The target is a BapA prefix-like domain-containing protein from the Acinetobacter calcoaceticus/baumannii complex. The site is a patch of beta strands and their adjoining loops, and the binder is a nanobody of 118 residues.

Target sequence, possibly one domain of the full protein: MVQVSLMANNASKNNTVDINVGQTKNIVVNPKEVAKIDINPEKISSITREGNSAIVHLKDGTEIVLENYFISENPQILFK

Starting nanobody: QVQLQESGGGLVQPGGSLRLSCIASGRTGGVYFVGWFRQVPGKERTFVSGINLLDDITYYVNSVKGRFTISRDRAKNTVYLQMNSLKPEDTAVYYCAAKSFTRATPYWGQGTQVTVSS

Structure prediction before any mutation:
């Protein structure tokens, strides 16, 4: 299970989403939000781009699609 | 574009075995993960098993560990799911999914029915 938090400033916002192993989950990033993916970065296969979305591909097949990532005000992904 | 074709579904008694195949064709060069999902009418697709094609590490949902084995044949672009000790609760449509670095959404096959019944 992977937890993603959307934060509107430098503090956590408690807006969280849980993702089960092997799933592909789309999460909209609002303009002032930054995403934190609560995983060890060694579990990442690749981070790629499709349109305005960033796709985080995990080794276990889990995929996190951050919609509107590249048009957000501070495009940044935080990890554990 | 990737096309996936499943085969090997059928009707089997409890305790029996089936082997599912998923053949991939087309531009498969970005595919890094192939998984099996299953769906019972009225419910969403759920993960069963998968294999990471870069390191050959395999993944299973707890309910199938020890009963199901995923493997692949690189030369044939085929992923197999060996299903042993089948139970009535394994009854579902089984879908193959391929996950690619070049696309945000998985490629899906058409599904193959597995029915475990006395």
């Amino acid at each position: 299970m992977v937890q993603v938090s959307l934060m509107a400033n430098n503090a956590s916002k408690n807006n969280t989403v849980d993702i089960n192993v092997g799933q592909t989950k789309n999460i909209v990033v609002n303009p002032k939000e930054v995403a934190k993916i609560d995983i060890n970065p060694e579990k990442i296969s690749s981070i790629t781009r499709e349109g305005n979305s960033a796709i985080v591909h995990l080794k276990d097949g889990t995929e996190i699609v951050l919609e509107n990532y590249f048009i957000s005000e501070n495009p940044q992904i935080l990890f554990k | 574009q990737v096309q996936l074709q499943e085969s090997g579904g059928g009707l089997v008694q409890p305790g029996g075995s089936l082997r599912l195949s998923c053949i991939a064709s087309g531009r498969t060069g970005g595919v890094y993960f192939v998984g099996w999902f299953r769906q019972v009418p009225g419910k969403e697709r759920t993960f069963v098993s998968g294999i990471n094609l870069l390191d050959d590490i395999t993944y299973y949902v707890n309910s199938v560990k020890g009963r199901f084995t995923i493997s692949r044949d690189r030369a044939k672009n085929t992923v197999y799911l060996q299903m042993n000790s089948l139970k009535p609760e394994d009854t579902a449509v089984y879908y193959c999914a391929a996950k690619s670095f070049t696309r945000a959404t998985p490629y899906w096959g058409q599904g193959t029915q597995v029915t475990v019944s006395s």

All structures and binding changes here come from computational prediction, with nothing measured in the lab. Numbering runs sequentially along each chain and follows no antibody scheme.

The target's strands present Thr24, Ser45, Ser46, Glu50, Ile55, His57 and Glu63, while its loops supply Val21 to Gln23, Lys59 and Asp60. The nanobody meets them with its three binding loops, CDR1, CDR2 and CDR3, and with framework residues Phe37 and Phe47. Each design is made from the running best, initially the starting nanobody, and compared with it.

Q: In CDR1, Phe33 rests against the target's Asp60 and Gly61. What comes of changing phenylalanine 33 to tyrosine?

A: The modelled interaction gets weaker, and the edit is dropped. The variant has no reliable placement on the target, so its contacts are unknown. The added hydroxyl may be hard to accommodate against this turn.

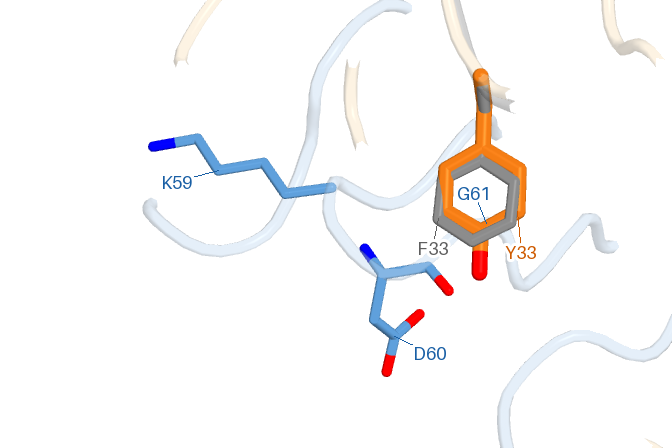
Phenylalanine 33 to tyrosine, overlaid on the earlier pose, with the old side chain in gray, the new one in orange and target Lys59, Asp60 and Gly61 in blue. Only one of the repeated predictions is pictured each time, with dashes for its possible hydrogen bonds; the description keeps to bonds found in a majority of the models.

Q: Ser100 in CDR3 only grazes the target's His57 and Glu63. How does serine 100 to aspartate fare?

A: Predicted affinity falls sharply, so serine stays. No trustworthy complex emerges, but a negative charge near the target's Glu63 would plausibly be repelled.

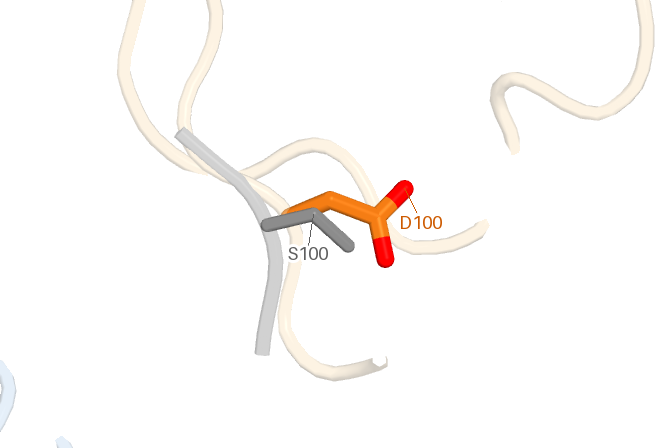
Serine 100 to aspartate on the earlier pose, with no target residue near enough to draw.

Q: Lys99 in CDR3 hydrogen-bonds to the target's Thr24 and the backbones of Gly22 and Gly61, and lies against Gly61 and Glu63. What does lysine 99 to tyrosine do?

A: It comes out far behind in the prediction and is discarded. The binding geometry is uncertain, though a rigid ring probably cannot reach the backbone oxygens as lysine's flexible, charged tip does.

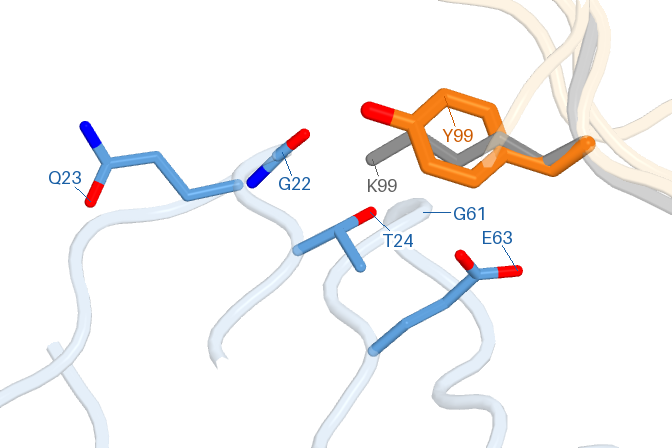
Lysine 99 to tyrosine on the earlier pose, among target Gly22, Thr24, Gly61 and Glu63.

Q: The binder's Tyr59, in CDR2, leans on the target's Lys59 and Asp60. What follows from tyrosine 59 to lysine?

A: Predicted binding is greatly reduced, and tyrosine is retained. With no dependable pose, one can only infer that losing the broad ring, and placing a positive charge beside the target's lysine, outweighs any attraction to its aspartate.

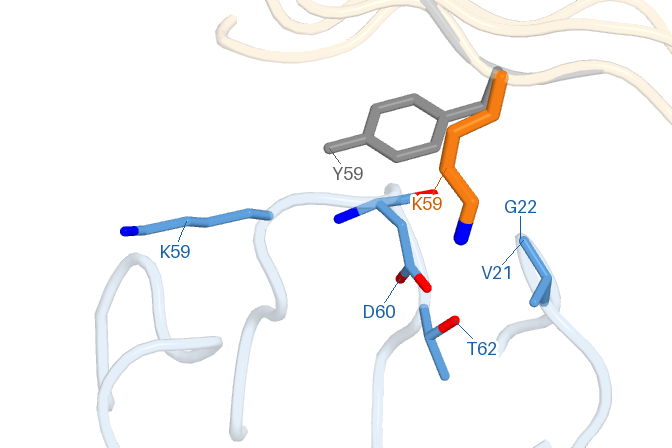
Binder tyrosine 59 to lysine on the earlier pose, near target Val21, Lys59 and Asp60.

Q: Tyr32 in CDR1 sits against the target's His57 and hydrogen-bonds to it and to Glu63. What is the effect of tyrosine 32 to phenylalanine?

A: The modelled interaction gets much weaker, and the edit is set aside. The new contacts cannot be assigned with confidence. Since only the hydroxyl is removed, its hydrogen bonds are the likely loss.

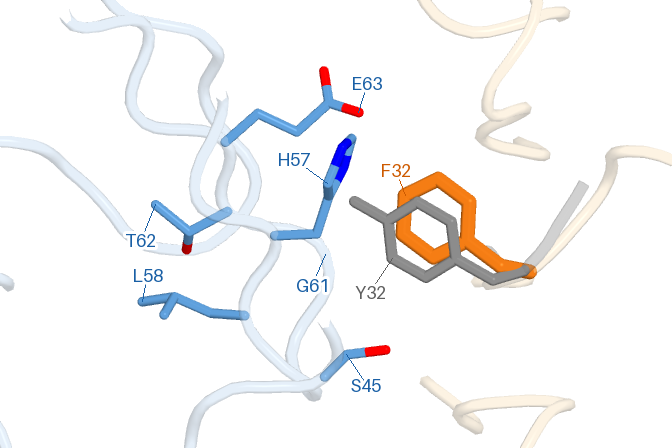
Tyrosine 32 to phenylalanine, with target His57, Leu58, Gly61 and Glu63.

Q: The binder's Lys99 bridges the target's Gly22 and Gly61 backbones. How about lysine 99 to threonine?

A: This is expected to hurt badly, so lysine remains. The variant finds no convincing pose. Threonine can form hydrogen bonds, but it is probably too short to span this gap.

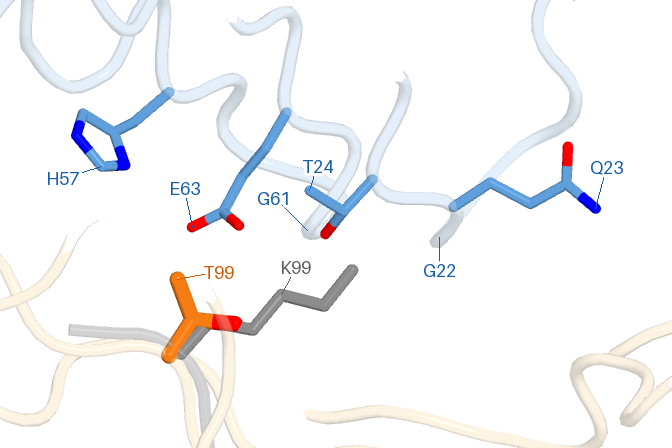
Lysine 99 to threonine on the earlier pose, facing target Gly22, Thr24, Gly61 and Glu63.

Q: The same lysine holds a positive charge near the target's Gly22, Gly61 and Glu63. What happens with lysine 99 to arginine?

A: Predicted affinity falls steeply, and the edit is dropped. The complex is too uncertain to inspect, but charge alone is evidently insufficient. Arginine's wide, flat end may not fit where a compact amine does.

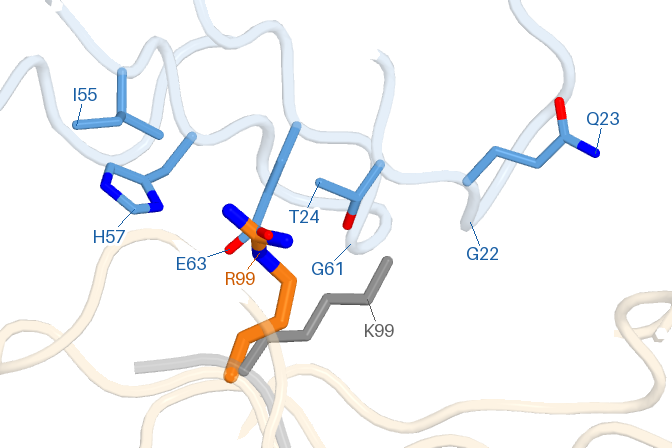
Lysine 99 to arginine on the earlier pose, with target Gly22, Thr24, His57, Gly61 and Glu63.

Q: Pro106 in CDR3 touches the target's Thr24. Where does proline 106 to methionine land?

A: Far behind in the prediction, so proline stays. No reliable arrangement is found. Proline restricts the backbone, and a flexible replacement may loosen CDR3 as well as alter that contact.

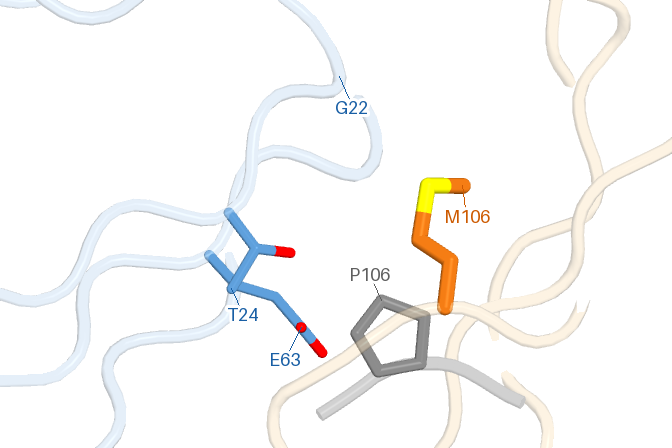
Proline 106 to methionine, beside target Gly22, Thr24 and Glu63.

Q: Phe101 in CDR3 lies across the target's Ser45, Ser46 and His57. What comes of phenylalanine 101 to tyrosine?

A: Predicted binding is greatly improved, and this design becomes the running best. Tyr101 keeps the ring's packing and adds a hydrogen bond to the target's Ser45. The hydroxyl likely suits this polar patch because it supplies a partner for serine without sacrificing the existing fit.

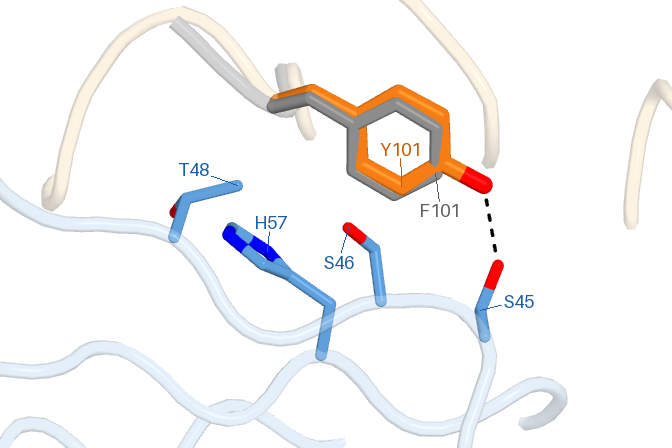
Phenylalanine 101 to tyrosine, against target Ser45, Ser46, Thr48 and His57.

Q: Asn52 in CDR2 hydrogen-bonds to the backbone of the target's Lys59. How does asparagine 52 to histidine compare?

A: The modelled interaction gets far weaker, and asparagine is kept. His52 touches the target's Lys59 without the backbone bond and hydrogen-bonds to Ser45 instead, while the binder's Tyr32 gains packing against target Glu63. The original bond seems to be worth more than these replacements.

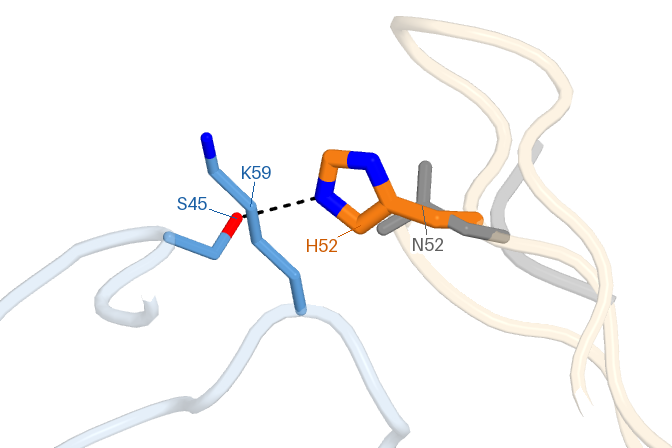
Asparagine 52 to histidine, with target Ser45 and Lys59.

Q: The binder's Phe33 covers the target's Asp60 and Gly61. What does phenylalanine 33 to glutamine bring?

A: A large fall in predicted affinity, so the edit is discarded. Its contacts are unresolved. Taken with the tyrosine result, this suggests that the turn favors a flat, wholly nonpolar ring, which can lie close over a glycine.

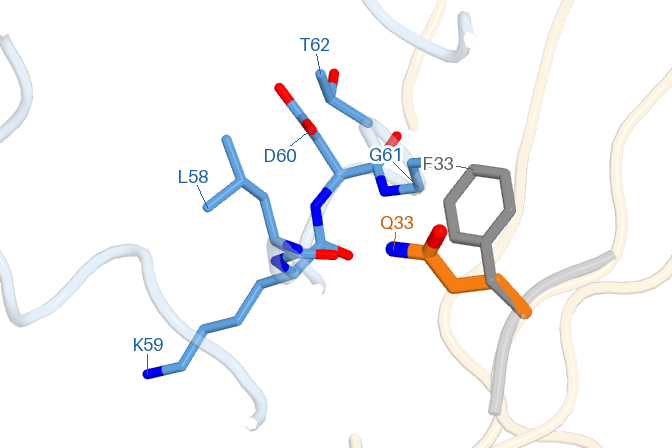
Phenylalanine 33 to glutamine on the earlier pose, near target Lys59, Asp60 and Gly61.

Q: The binder's Lys99 both packs against the target and hydrogen-bonds to its Gly22, Thr24 and Gly61. What about lysine 99 to methionine?

A: Predicted binding is severely reduced, and lysine stays. No credible pose results. Methionine is similarly slender but lacks the charged amine, so the replacements together suggest that reach, charge and a compact tip all matter.

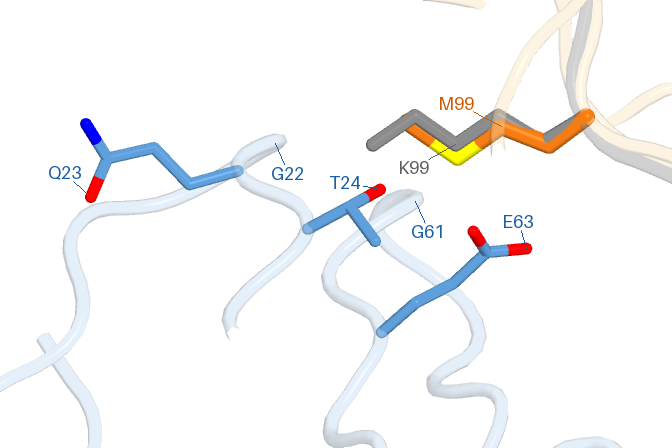
Lysine 99 to methionine on the earlier pose, among target Gly22, Thr24, Gly61 and Glu63.

Q: The binder's Ser100 makes only glancing contact with the target's His57 and Glu63. What results from serine 100 to tyrosine?

A: The design comes out behind in the prediction and is not kept. Tyr100 hardly engages the target either, but other contacts shift. The binder's Tyr32 trades its hydrogen bond to target His57 for one to the Leu58 backbone, plus contact with Gly61. The binder's Tyr101 loses its bond to target Ser45 and its packing with Ser46, though its backbone now bonds to Ser46. A small, neutral residue here may best preserve the surrounding fit.

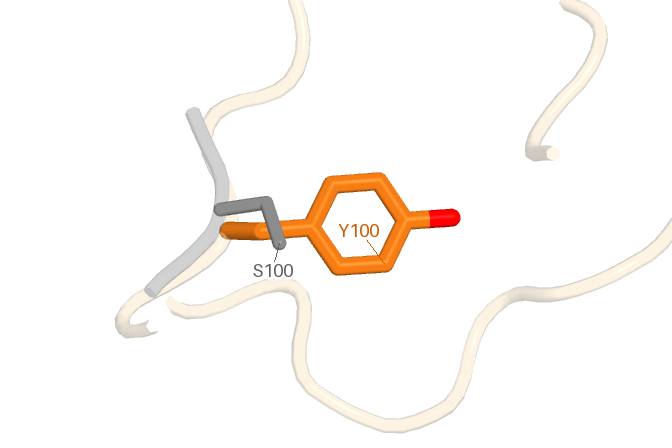
Serine 100 to tyrosine, with no target residue close enough to show.

Q: Leu54 in CDR2 just brushes the target's Ser45. How does leucine 54 to proline turn out?

A: It is expected to hurt considerably and is dropped. The binder cannot be placed with confidence. With so little contact to lose, distortion of CDR2 by proline's constrained backbone is a plausible cause.

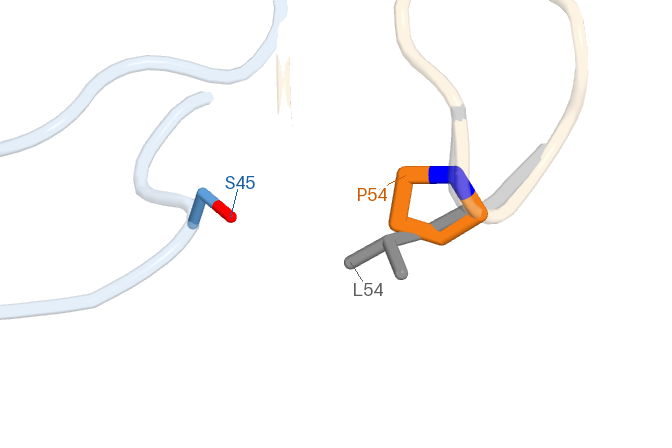
Leucine 54 to proline on the earlier pose, near target Ser45.

Q: The binder's Tyr32 hydrogen-bonds to the target's His57 and Glu63. What happens on changing tyrosine 32 to tryptophan?

A: Predicted affinity falls, so tyrosine remains. Trp32 spreads over the target's His57, Leu58, Gly61 and Glu63 but forms no hydrogen bond to them. As with phenylalanine, the hydroxyl appears to be missed, and wider packing may compensate only in part.

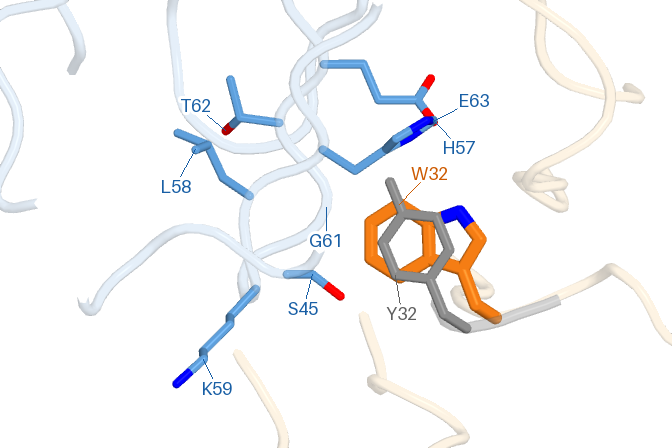
Tyrosine 32 to tryptophan, against target His57, Leu58, Gly61 and Glu63.

Q: Ala104 in CDR3 nestles against the target's Ile55 and Val65, and its backbone hydrogen-bonds to Glu50. What does alanine 104 to tyrosine do?

A: The modelled interaction gets weaker, and alanine is retained. Tyr104 contacts the target's Glu50 and Ile55, but the backbone bond and the Val65 contact disappear, and the binder's Pro106 leaves target Thr24. The bulky ring probably displaces this stretch of CDR3.

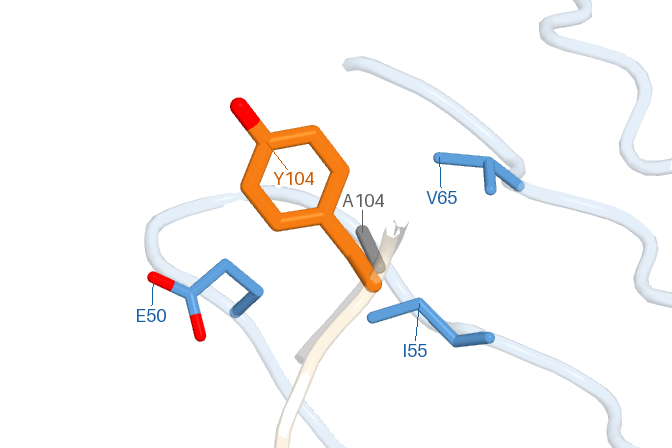
Alanine 104 to tyrosine, with target Glu50, Ile55 and Val65.

Q: Ile57 in CDR2 has no lasting contact with the target. What is the effect of isoleucine 57 to glycine?

A: Predicted binding is essentially unchanged, and the running best keeps isoleucine. Glycine makes no consistent contact either, suggesting that this side chain contributes little to the interface.

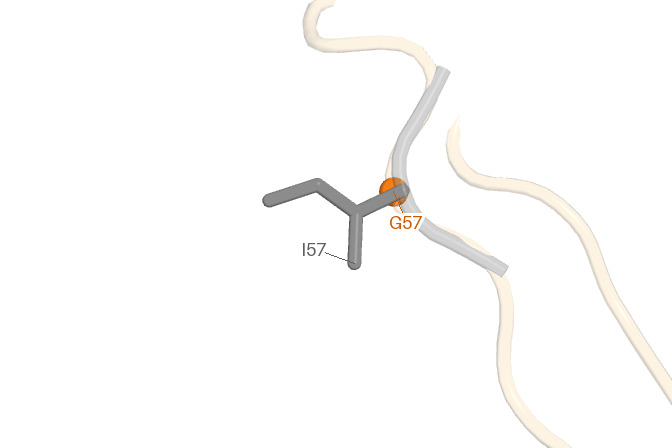
Isoleucine 57 to glycine, with no target residue within drawing range.

Q: The binder's Leu54 scarcely reaches the target's Ser45. How does leucine 54 to glutamate fare?

A: Predicted affinity rises, and the edit joins Tyr101 in the running best. Glu54 hydrogen-bonds to the target's Ser45. A carboxylate can accept a bond from serine, as neither leucine's nor proline's side chain can, which likely explains the gain.

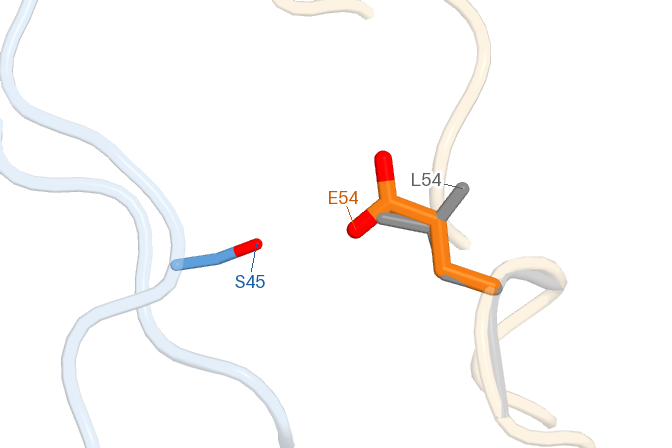
Leucine 54 to glutamate, beside target Ser45.

Q: Thr105 in CDR3 makes no persistent contact with the target. What follows from threonine 105 to glycine?

A: The design comes out ahead in the prediction and becomes the running best. The Gly105 backbone hydrogen-bonds to the target's Glu63. Meanwhile, the binder's Phe47 loses contact with target Gly22, and its Lys99 gives up the bond to target Thr24 and the packing against Gly61. Glycine's flexibility may let the main chain approach the carboxylate, apparently outweighing those losses.

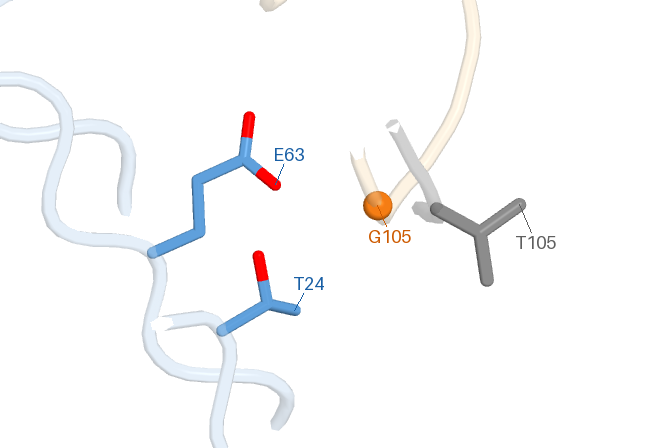
Threonine 105 to glycine, near target Thr24 and Glu63.

The best design overall combines phenylalanine 101 to tyrosine, leucine 54 to glutamate and threonine 105 to glycine. Its predicted binding is greatly improved over the start, and its interface is modelled with confidence.

Final nanobody: QVQLQESGGGLVQPGGSLRLSCIASGRTGGVYFVGWFRQVPGKERTFVSGINLEDDITYYVNSVKGRFTISRDRAKNTVYLQMNSLKPEDTAVYYCAAKSYTRAGPYWGQGTQVTVSS

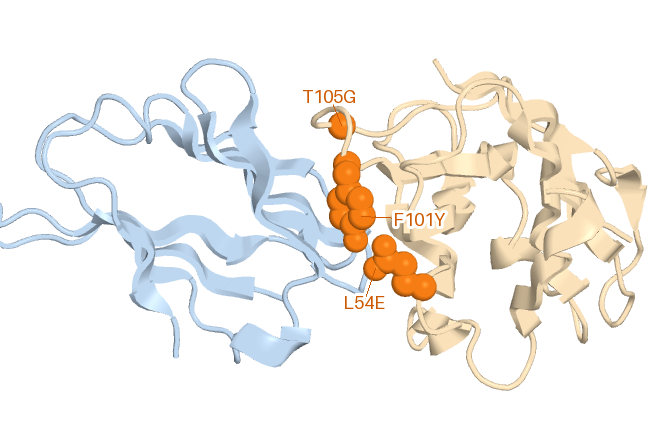
The whole final complex, with the target in pale blue, the binder in pale orange and the side chains that differ from the start as orange spheres.

The predictions favor a binder that pairs aromatic packing with well-placed hydrogen bonds. On the binder, that means lysine at 99 to bridge the target's Gly22 and Gly61 backbones, tyrosine at 32 to bond with its His57 and Glu63, and asparagine at 52 for its Lys59 backbone. The binder's Phe33 and Tyr59 cover the target's turn from Lys59 to Gly61. Framework Phe37 and Phe47 meet the target's Gly22 and Val21, though no edit tests them.

Predicted gains come from giving the target's polar groups new partners: binder Tyr101 and Glu54 for its Ser45, and the backbone of binder Gly105 for its Glu63. Within the binder, the predictions argue against replacing Lys99 even with arginine, removing the hydroxyl at 32, adding polarity at 33, or putting histidine at 52 or lysine at 59. They also disfavor bulk at 100 or 104, negative charge at 100, introducing proline at 54 and exchanging it for methionine at 106.